# Design review: a helical minibinder for a cyanobacterial FAS1 domain

The target, a FAS1 domain-containing protein from Cyanophyceae (possibly one domain of it): MAACGAPNEPVADTAPGQDPMSQDPMATEAPDSAGEGGSIVDVAAGNDDFSILVEAVQAADLADTLSADGPLTLFAPTNAAFEALPAGTLEELLLPENQDALRQILTYHVIEGAVPAADVMTGEVASAAGSPISVQVDDATGEVMINQAMVTGADIQASNGIIHAIDQVLLPPDLAM

The starting design, a 65-residue minibinder: QNYKYFSKNNEAYFKQTLKLLSKFAEKAKKKGDPERAEKLAKIYKDYKEYFEKYLEKLRKKKKKQ

Here is the predicted structure of the unmutated complex.
């Protein structure tokens, strides 16, 4: 009665973990794999937490702008951030007659350059809307505030930049209406 | 009423939001839509009251110390 276990010799054929001939453009992670989900817009569209932001980007006709070669950094308000606005505010912003205000608000969330959370520094940064945003970094905790909003999810990679989730909508101080 | 969103900058945010609502109400009135303008004015008033009550609740918590 031979109760031998399974042979363990398959190990010899599993050893070739890395094949130098197969191109290593798919190196495991790091910035080289950045943007696998597409542009900032594509990455946001694939995440339920940004569904309201995606609707707003479409209403503002900003998908092409946010798909630009960049690099760009987007401080992306989550659905909870939009829901913190008074009921009815978002519905008004989405009206065609308010598209210019919506465009200004959304571009206020954008800065030029790919800025990882580790590179964010306290100070003012020019937004794509022109007016500066105020950045506060707590050196002890690493928490980042953008104006009154807190970064709650950092370093979401996209092909043309970086997304940082924030918990409030940023409003430019000089909103043109 | 969420403490998570309170900060010294939240007052500026509430004020900017109130400005936005006021401008929406003015625009609706100029377009000849008084029902929409009145709805927006009510949202403005309700939001302003919410903000003032929120600040008062925070002051009471501080004094309760």
């Amino acid at each position: 009665m031979a109760a031998c276990g399974a042979p363990n010799e398959p190990v010899a054929d599993t050893a070739p973990g890395q094949d130098p001939m197969s191109q290593d453009p798919m190196a495991t992670e790091a910035p080289d794999s950045a943007g696998e989900g597409g542009s900032i817009v594509d990455v946001a569209a694939g995440n339920d937490d940004f569904s309201i932001l995606v609707e707003a980007v479409q209403a503002a006709d900003l998908a092409d702008t946010l798909s630009a070669d960049g690099p760009l950094t987007l401080f992306a308000p989550t659905n909870a951030a939009f829901e913190a606005l008074p009921a009815g505010t978002l519905e008004e912003l989405l009206l065609p007659e308010n598209q210019d205000a919506l465009r200004q608000i959304l571009t206020y969330h954008v800065i030029e350059g790919a800025v990882p959370a580790a590179d964010v520094m306290t100070g003012e940064v020019a937004s794509a809307a022109g007016s500066p945003i105020s950045v506060q970094v707590d050196d002890a905790t690493g928490e980042v505030m953008i104006n009154q909003a807190m970064v709650t999810g950092a370093d979401i990679q996209a092909s043309n930049g970086i997304i940082h989730a924030i918990d409030q909508v940023l409003l430019p101080p000089d909103l043109a209406m | 009423q969420n403490y998570k969103y309170f900060s010294k900058n939240n007052e500026a945010y509430f004020k900017q939001t109130l400005k936005l609502l006021s401008k929406f109400a003015e625009k609706a009135k100029k377009k000849g839509d008084p029902e929409r303008a009145e709805k927006l004015a009510k949202i403005y008033k309700d939001y302003k009251e919410y903000f003032e009550k929120y600040l008062e609740k925070l002051r009471k918590k501080k004094k309760k110390q």

The site combined a largely hydrophobic surface on the target (P86, L93, L171, P173, L175, M177) with polar edges, Q148 at one end and E92, E97 and N98 at the other. Binder helix 1 ran along it from N9 to K31, while helix 2 contributed R36, L40 and Y47.

Every structure and every effect on binding described here was predicted by computation, not measured. Each variant carried one mutation and was compared with the baseline, the best design up to that point.

## The target's P86–L93 stretch and its surroundings

L21Y was far inferior to the starting design by the score. Binder L21 had rested against target P86, and with tyrosine the complex could not be placed reliably. The large ring may not have fitted beside this loop.

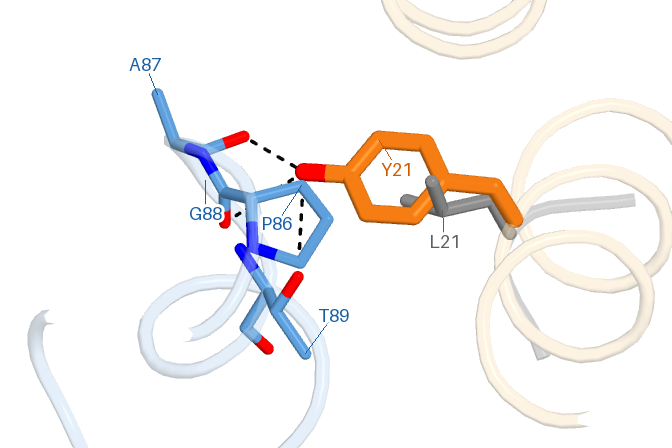
L21Y with target P86, A87, G88 and T89; close-ups show the old side chain in gray, the new one in orange and target residues in blue. Here and below, any dashes link polar atoms that lie close in one sampled model; only those that persist from model to model count as bonds in the text.

With L20F, predicted affinity fell. The binder's leucine had touched target L93 and L175, whereas phenylalanine kept L175 and exchanged L93 for L171 and P172. Binder Y13 also reached target Q168, and binder K23 hydrogen-bonded to the backbone of target L175. These additions brought no net benefit, suggesting that side-chain shape mattered as well as hydrophobicity.

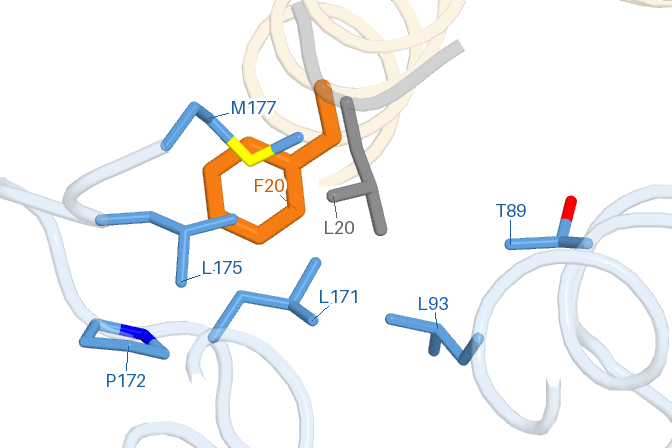
L20F with target L93, L171, P172 and L175.

L40K also lowered predicted affinity. Lysine preserved the leucine's contact with target E92 and added a salt bridge to it, while binder F24 gained target T89 and lost N98. An exposed salt bridge often earns little in water, and this one may not have repaid the shift around F24.

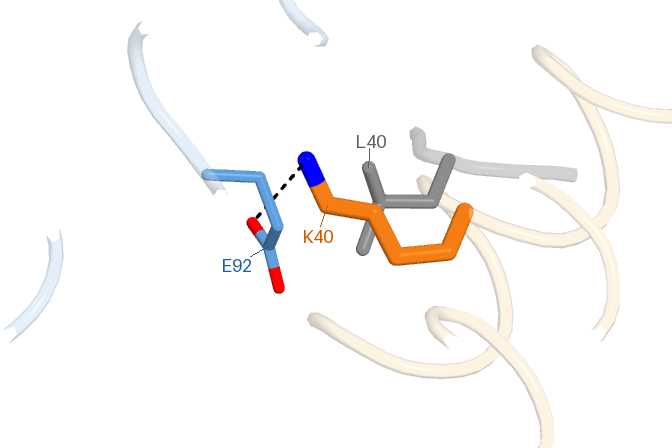
L40K with target E92.

The L21D variant was inferior by the score. Aspartate still met target P86 and added a hydrogen bond to T89. Elsewhere, binder L20 traded target L175 for T89, binder Y13 reached target Q168, and binder K39 paired with target E91. Stripping water from a carboxylate beside proline probably carried a cost that leucine avoided.

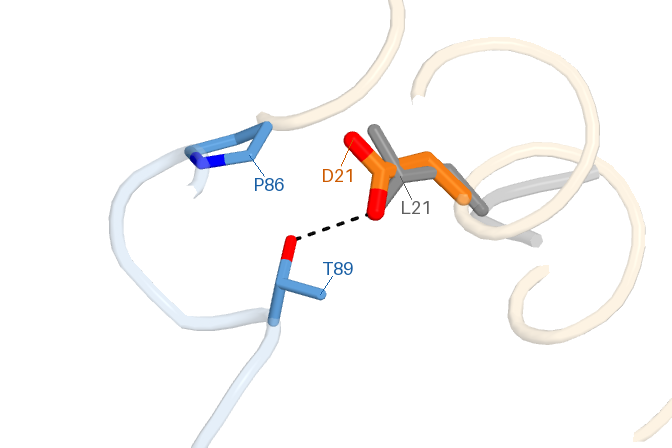
L21D with target P86 and T89.

## The acidic edge and the hydrophobic strip

Predicted affinity dropped with R36D. Binder R36 had formed salt bridges with target E92 and E97; aspartate removed both and put a negative charge near E92. Binder K31 also lost its close contact with E97. The lost pairing was a likely cause, perhaps compounded by repulsion.

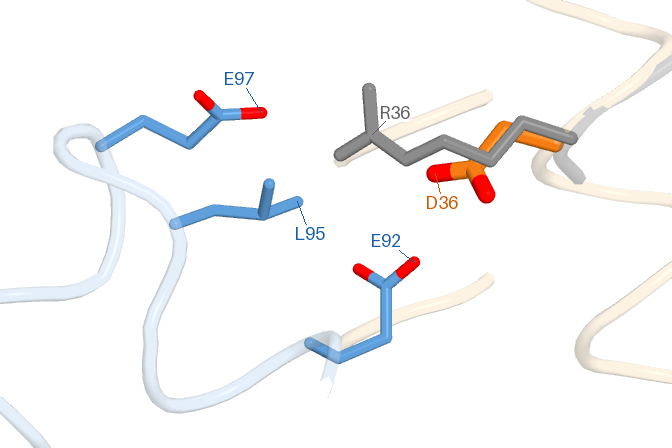
R36D with target E92, L95 and E97.

Y13H left the score essentially unchanged, and the baseline stayed as it was. Tyrosine had spanned target Q148 and L171, but the smaller histidine touched only Q148. Binder K27 picked up a contact with target E97. In this background, reduced coverage of L171 appeared tolerable.

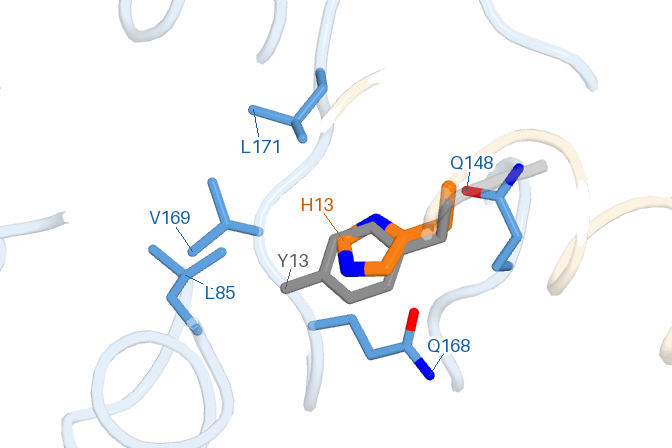
Y13H with target Q148, Q168, V169 and L171.

F24Q caused a large fall in predicted affinity. Binder F24 had nestled among target E92, L93, N98 and M177, and the glutamine variant had no dependable docked structure. A flexible amide was presumably a poor substitute for a nonpolar ring against leucine and methionine.

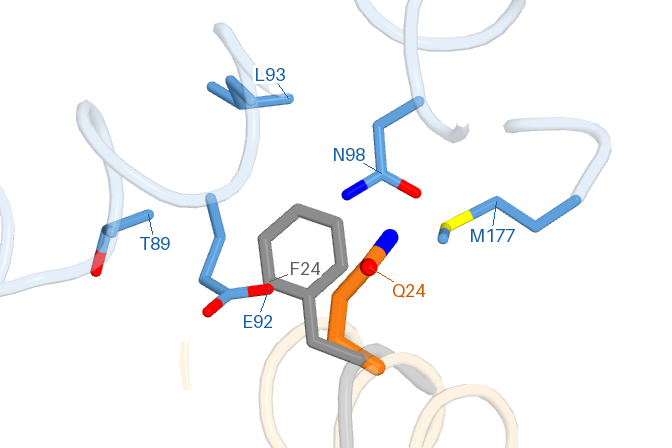
F24Q laid onto the earlier design's pose, with target E92, L93, N98 and M177.

By the score, Q16P was inferior. The binder's glutamine had touched target L171 and P173, and proline retained only L171, which binder Y13 no longer reached. Proline lacks the backbone NH needed for helical hydrogen bonding, so it may have distorted helix 1 as well as shortening the side chain.

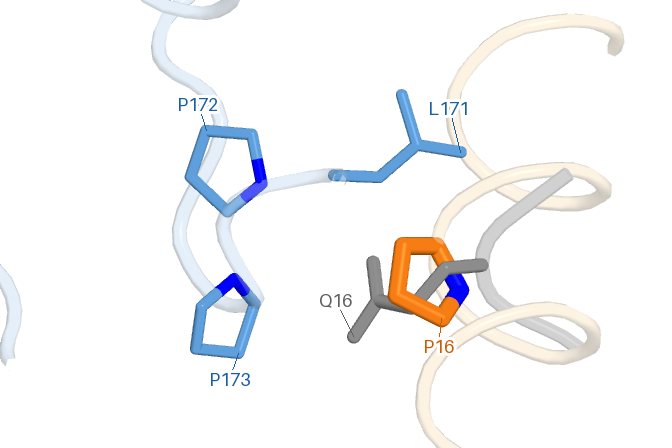
Q16P with target L171, P172 and P173.

For R36I, predicted affinity fell steeply. Isoleucine could not reproduce the arginine's salt bridges to target E92 and E97, and the binding arrangement became uncertain. Both replacements at binder position 36 pointed to the value of a long, positive side chain, though the contacts did not explain why isoleucine fared worse than aspartate.

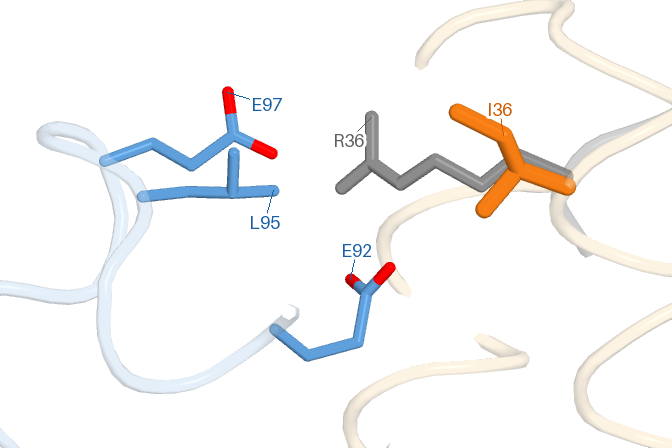
R36I with target E92, L95 and E97.

L40Y proved inferior by the score. Tyrosine lay against target E92 as leucine had and also hydrogen-bonded to it, and binder Q16 gained a hydrogen bond to the backbone of target L171. However, binder L20 lost target L175, and binder F24 again swapped target N98 for T89. Since L40K produced the same swap, leucine may have helped seat F24.

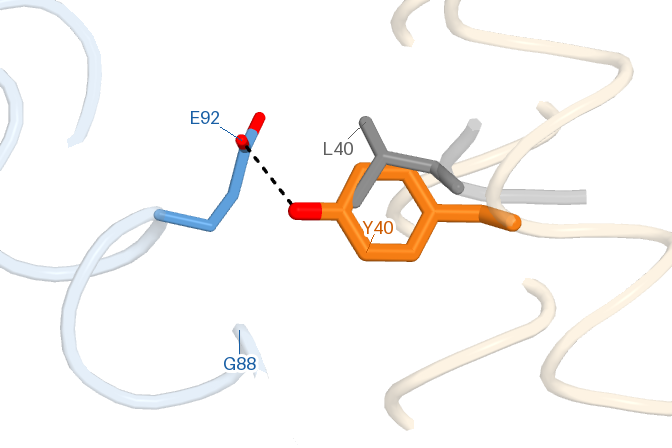
L40Y with target G88 and E92.

L20S sent predicted affinity sharply down. Where binder L20 had bridged target L93 and L175, serine offered little nonpolar surface, and the model could not settle on a binding mode. The small polar side chain probably left this hydrophobic patch unfilled.

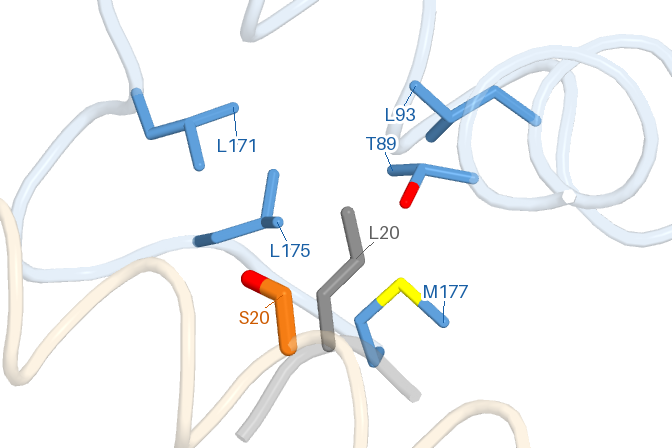
L20S with target L93, L171, L175 and M177.

The score placed F24Y far below the baseline. Only a hydroxyl was added to the ring that had sat among target E92, L93, N98 and M177, yet no trustworthy complex emerged. Taken with F24Q, this suggested a snug pocket that accepted polar groups poorly.

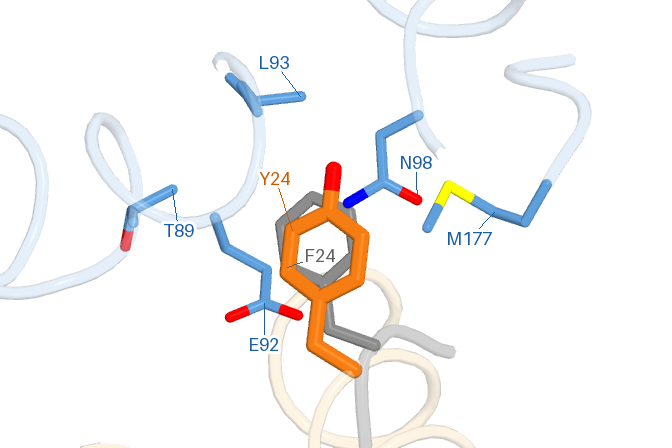
F24Y with target T89, E92, L93, N98 and M177.

## Helix 1 along the target's loops

With Q16Y, predicted affinity rose. Tyrosine kept the glutamine's contacts with target L171 and P173 and added P172, while binder K27 drew against target E97. Aromatic rings stack well on prolines, which plausibly suited this loop. Q16Y was carried forward as the new baseline.

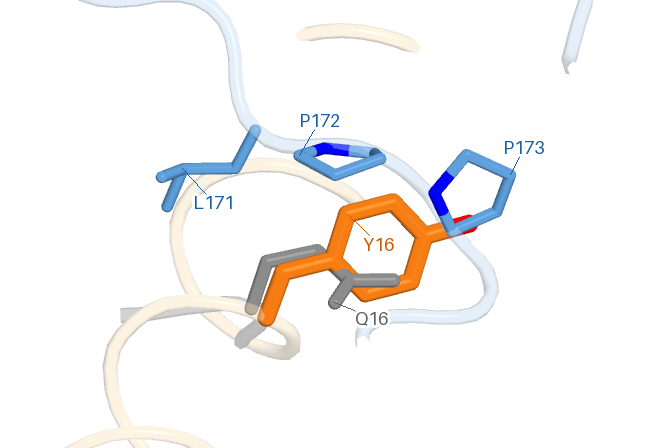
Q16Y with target L171, P172 and P173.

Y16F was far inferior to that baseline by the score. Phenylalanine held target L171 but lost both P172 and P173. Contacts of binder N9 with target N147 and binder K27 with target E97 also disappeared. An aromatic ring alone was evidently insufficient. The hydroxyl may have helped orient it, but no hydrogen bond was identified to account for the difference.

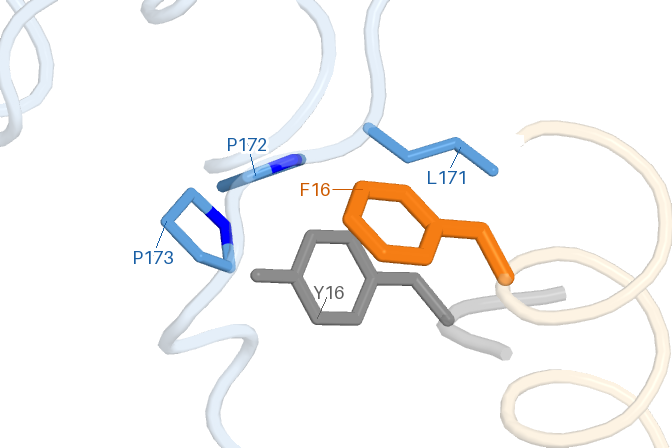
Y16F with target L171, P172 and P173.

L20Q brought a large drop in predicted affinity. In this baseline, binder L20 touched target L175 and M177; with glutamine, the binder's placement was unresolved. Glutamine is close to leucine in size, so polarity was the likelier problem. Together with the serine and phenylalanine variants, this argued for a medium-sized aliphatic residue.

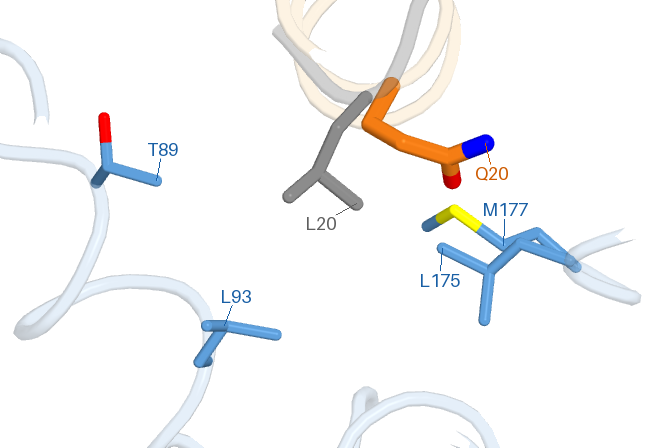
L20Q laid onto the earlier design's pose, with target L93, L175 and M177.

Y13H, now made alongside Y16, was inferior by the score. Histidine touched both target Q148 and L171, just as tyrosine did, so the contacts did not explain the decline. The mutation had been neutral earlier, a caution against assuming that tolerance transfers between backgrounds.

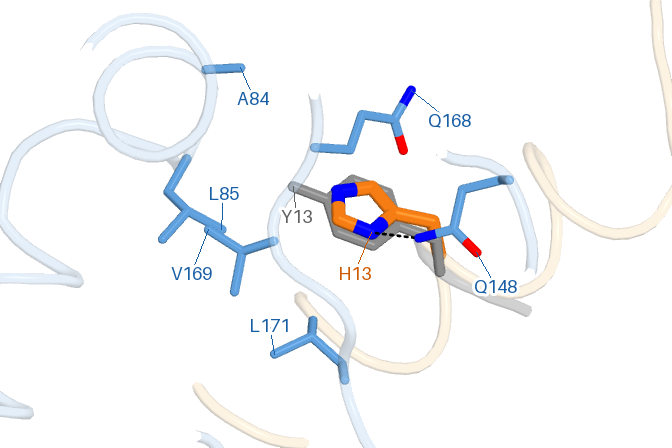
Y13H with target Q148, Q168, V169 and L171.

K27R was superior to the baseline by the score. Arginine preserved the lysine's hydrogen bonds to target N98 and the backbone of E97, though it no longer lay against E97. It added a salt bridge to target D100 and a contact with M177, and far along the helix, binder Y5 gained a contact with target S134. Arginine's reach and broad guanidinium group probably let it serve several partners at once. This variant, Q16Y+K27R, became the baseline.

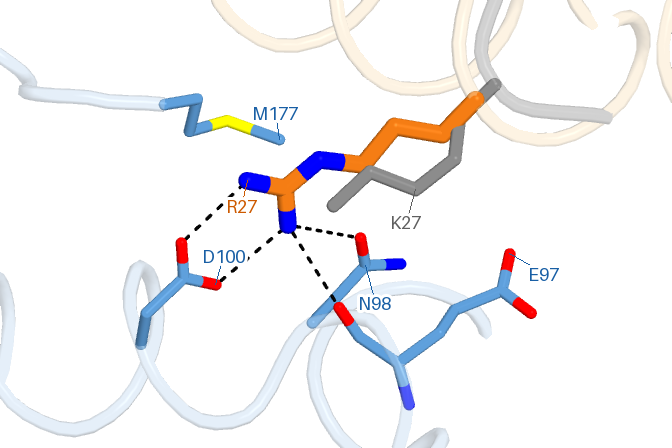
K27R with target E97, N98, D100 and M177.

Under T17Q, predicted affinity fell heavily. Glutamine touched target P86 as threonine had. Binder Y13 and Y16 gained hydrogen bonds to the backbones of target V169 and P172, respectively, and binder I43 met target A87. Binder Y5, however, lost its contacts with target S134 and Q136, including a hydrogen bond to the S134 backbone. The longer side chain may have shifted the helix enough to loosen its N-terminal end.

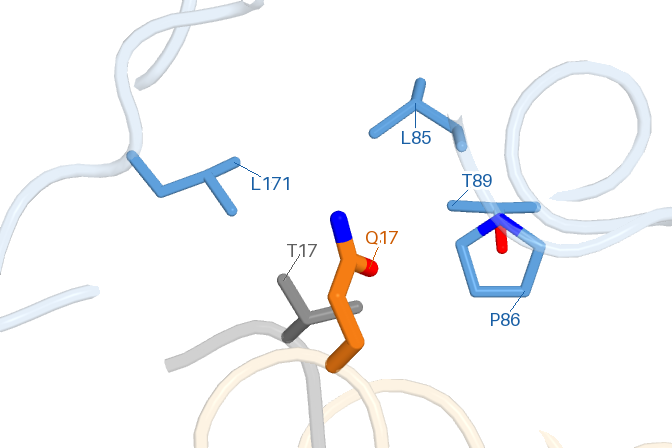
T17Q with target L85, P86, T89 and L171.

## The resulting interface

The best design overall was Q16Y+K27R, far superior to the start by the score and with a confidently predicted interface.

Its sequence: QNYKYFSKNNEAYFKYTLKLLSKFAERAKKKGDPERAEKLAKIYKDYKEYFEKYLEKLRKKKKKQ

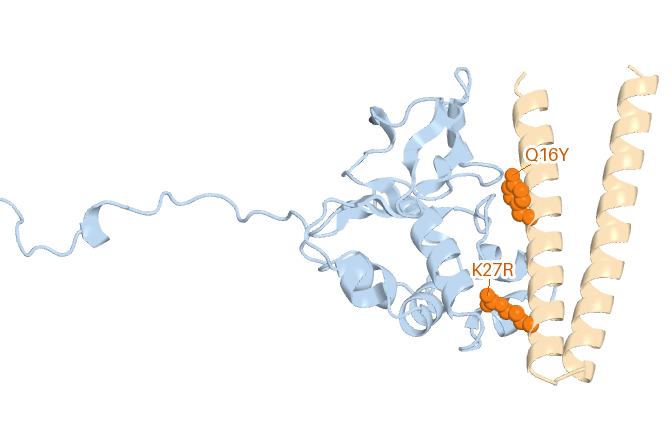
The whole final complex, with the target in pale blue, the binder in pale orange and the side chains that differ from the start as orange spheres.

## What the target wants from a binder

The predictions favored a nonpolar center on helix 1: binder L20 against target I105 and L175 in the final model, and binder F24 among target E92, L93, N98 and M177. Polar replacements at either position were heavily penalized, even tyrosine at 24, and phenylalanine at 20 was also unfavorable. Beside target P86, the predictions preferred binder T17 to the longer glutamine, and L21 to a bulky or acidic residue.

Over target L171, P172 and P173, they favored tyrosine at binder position 16, with phenylalanine and proline to be avoided. Tyrosine was also the safer choice at 13. Binder Y5, F6 and N9 extended the modelled interface across target S134, Q136, M145, N147 and Q148, although these binder positions were never mutated.

At the acidic edge, the predictions favored arginine at binder position 27, reaching target D100, and at 36, pairing with target E92 and E97. Binder position 40 did best as leucine, even though lysine and tyrosine made polar bonds to E92. Added hydrogen bonds and salt bridges were a poor guide to predicted affinity when they came with disturbed contacts elsewhere in the interface.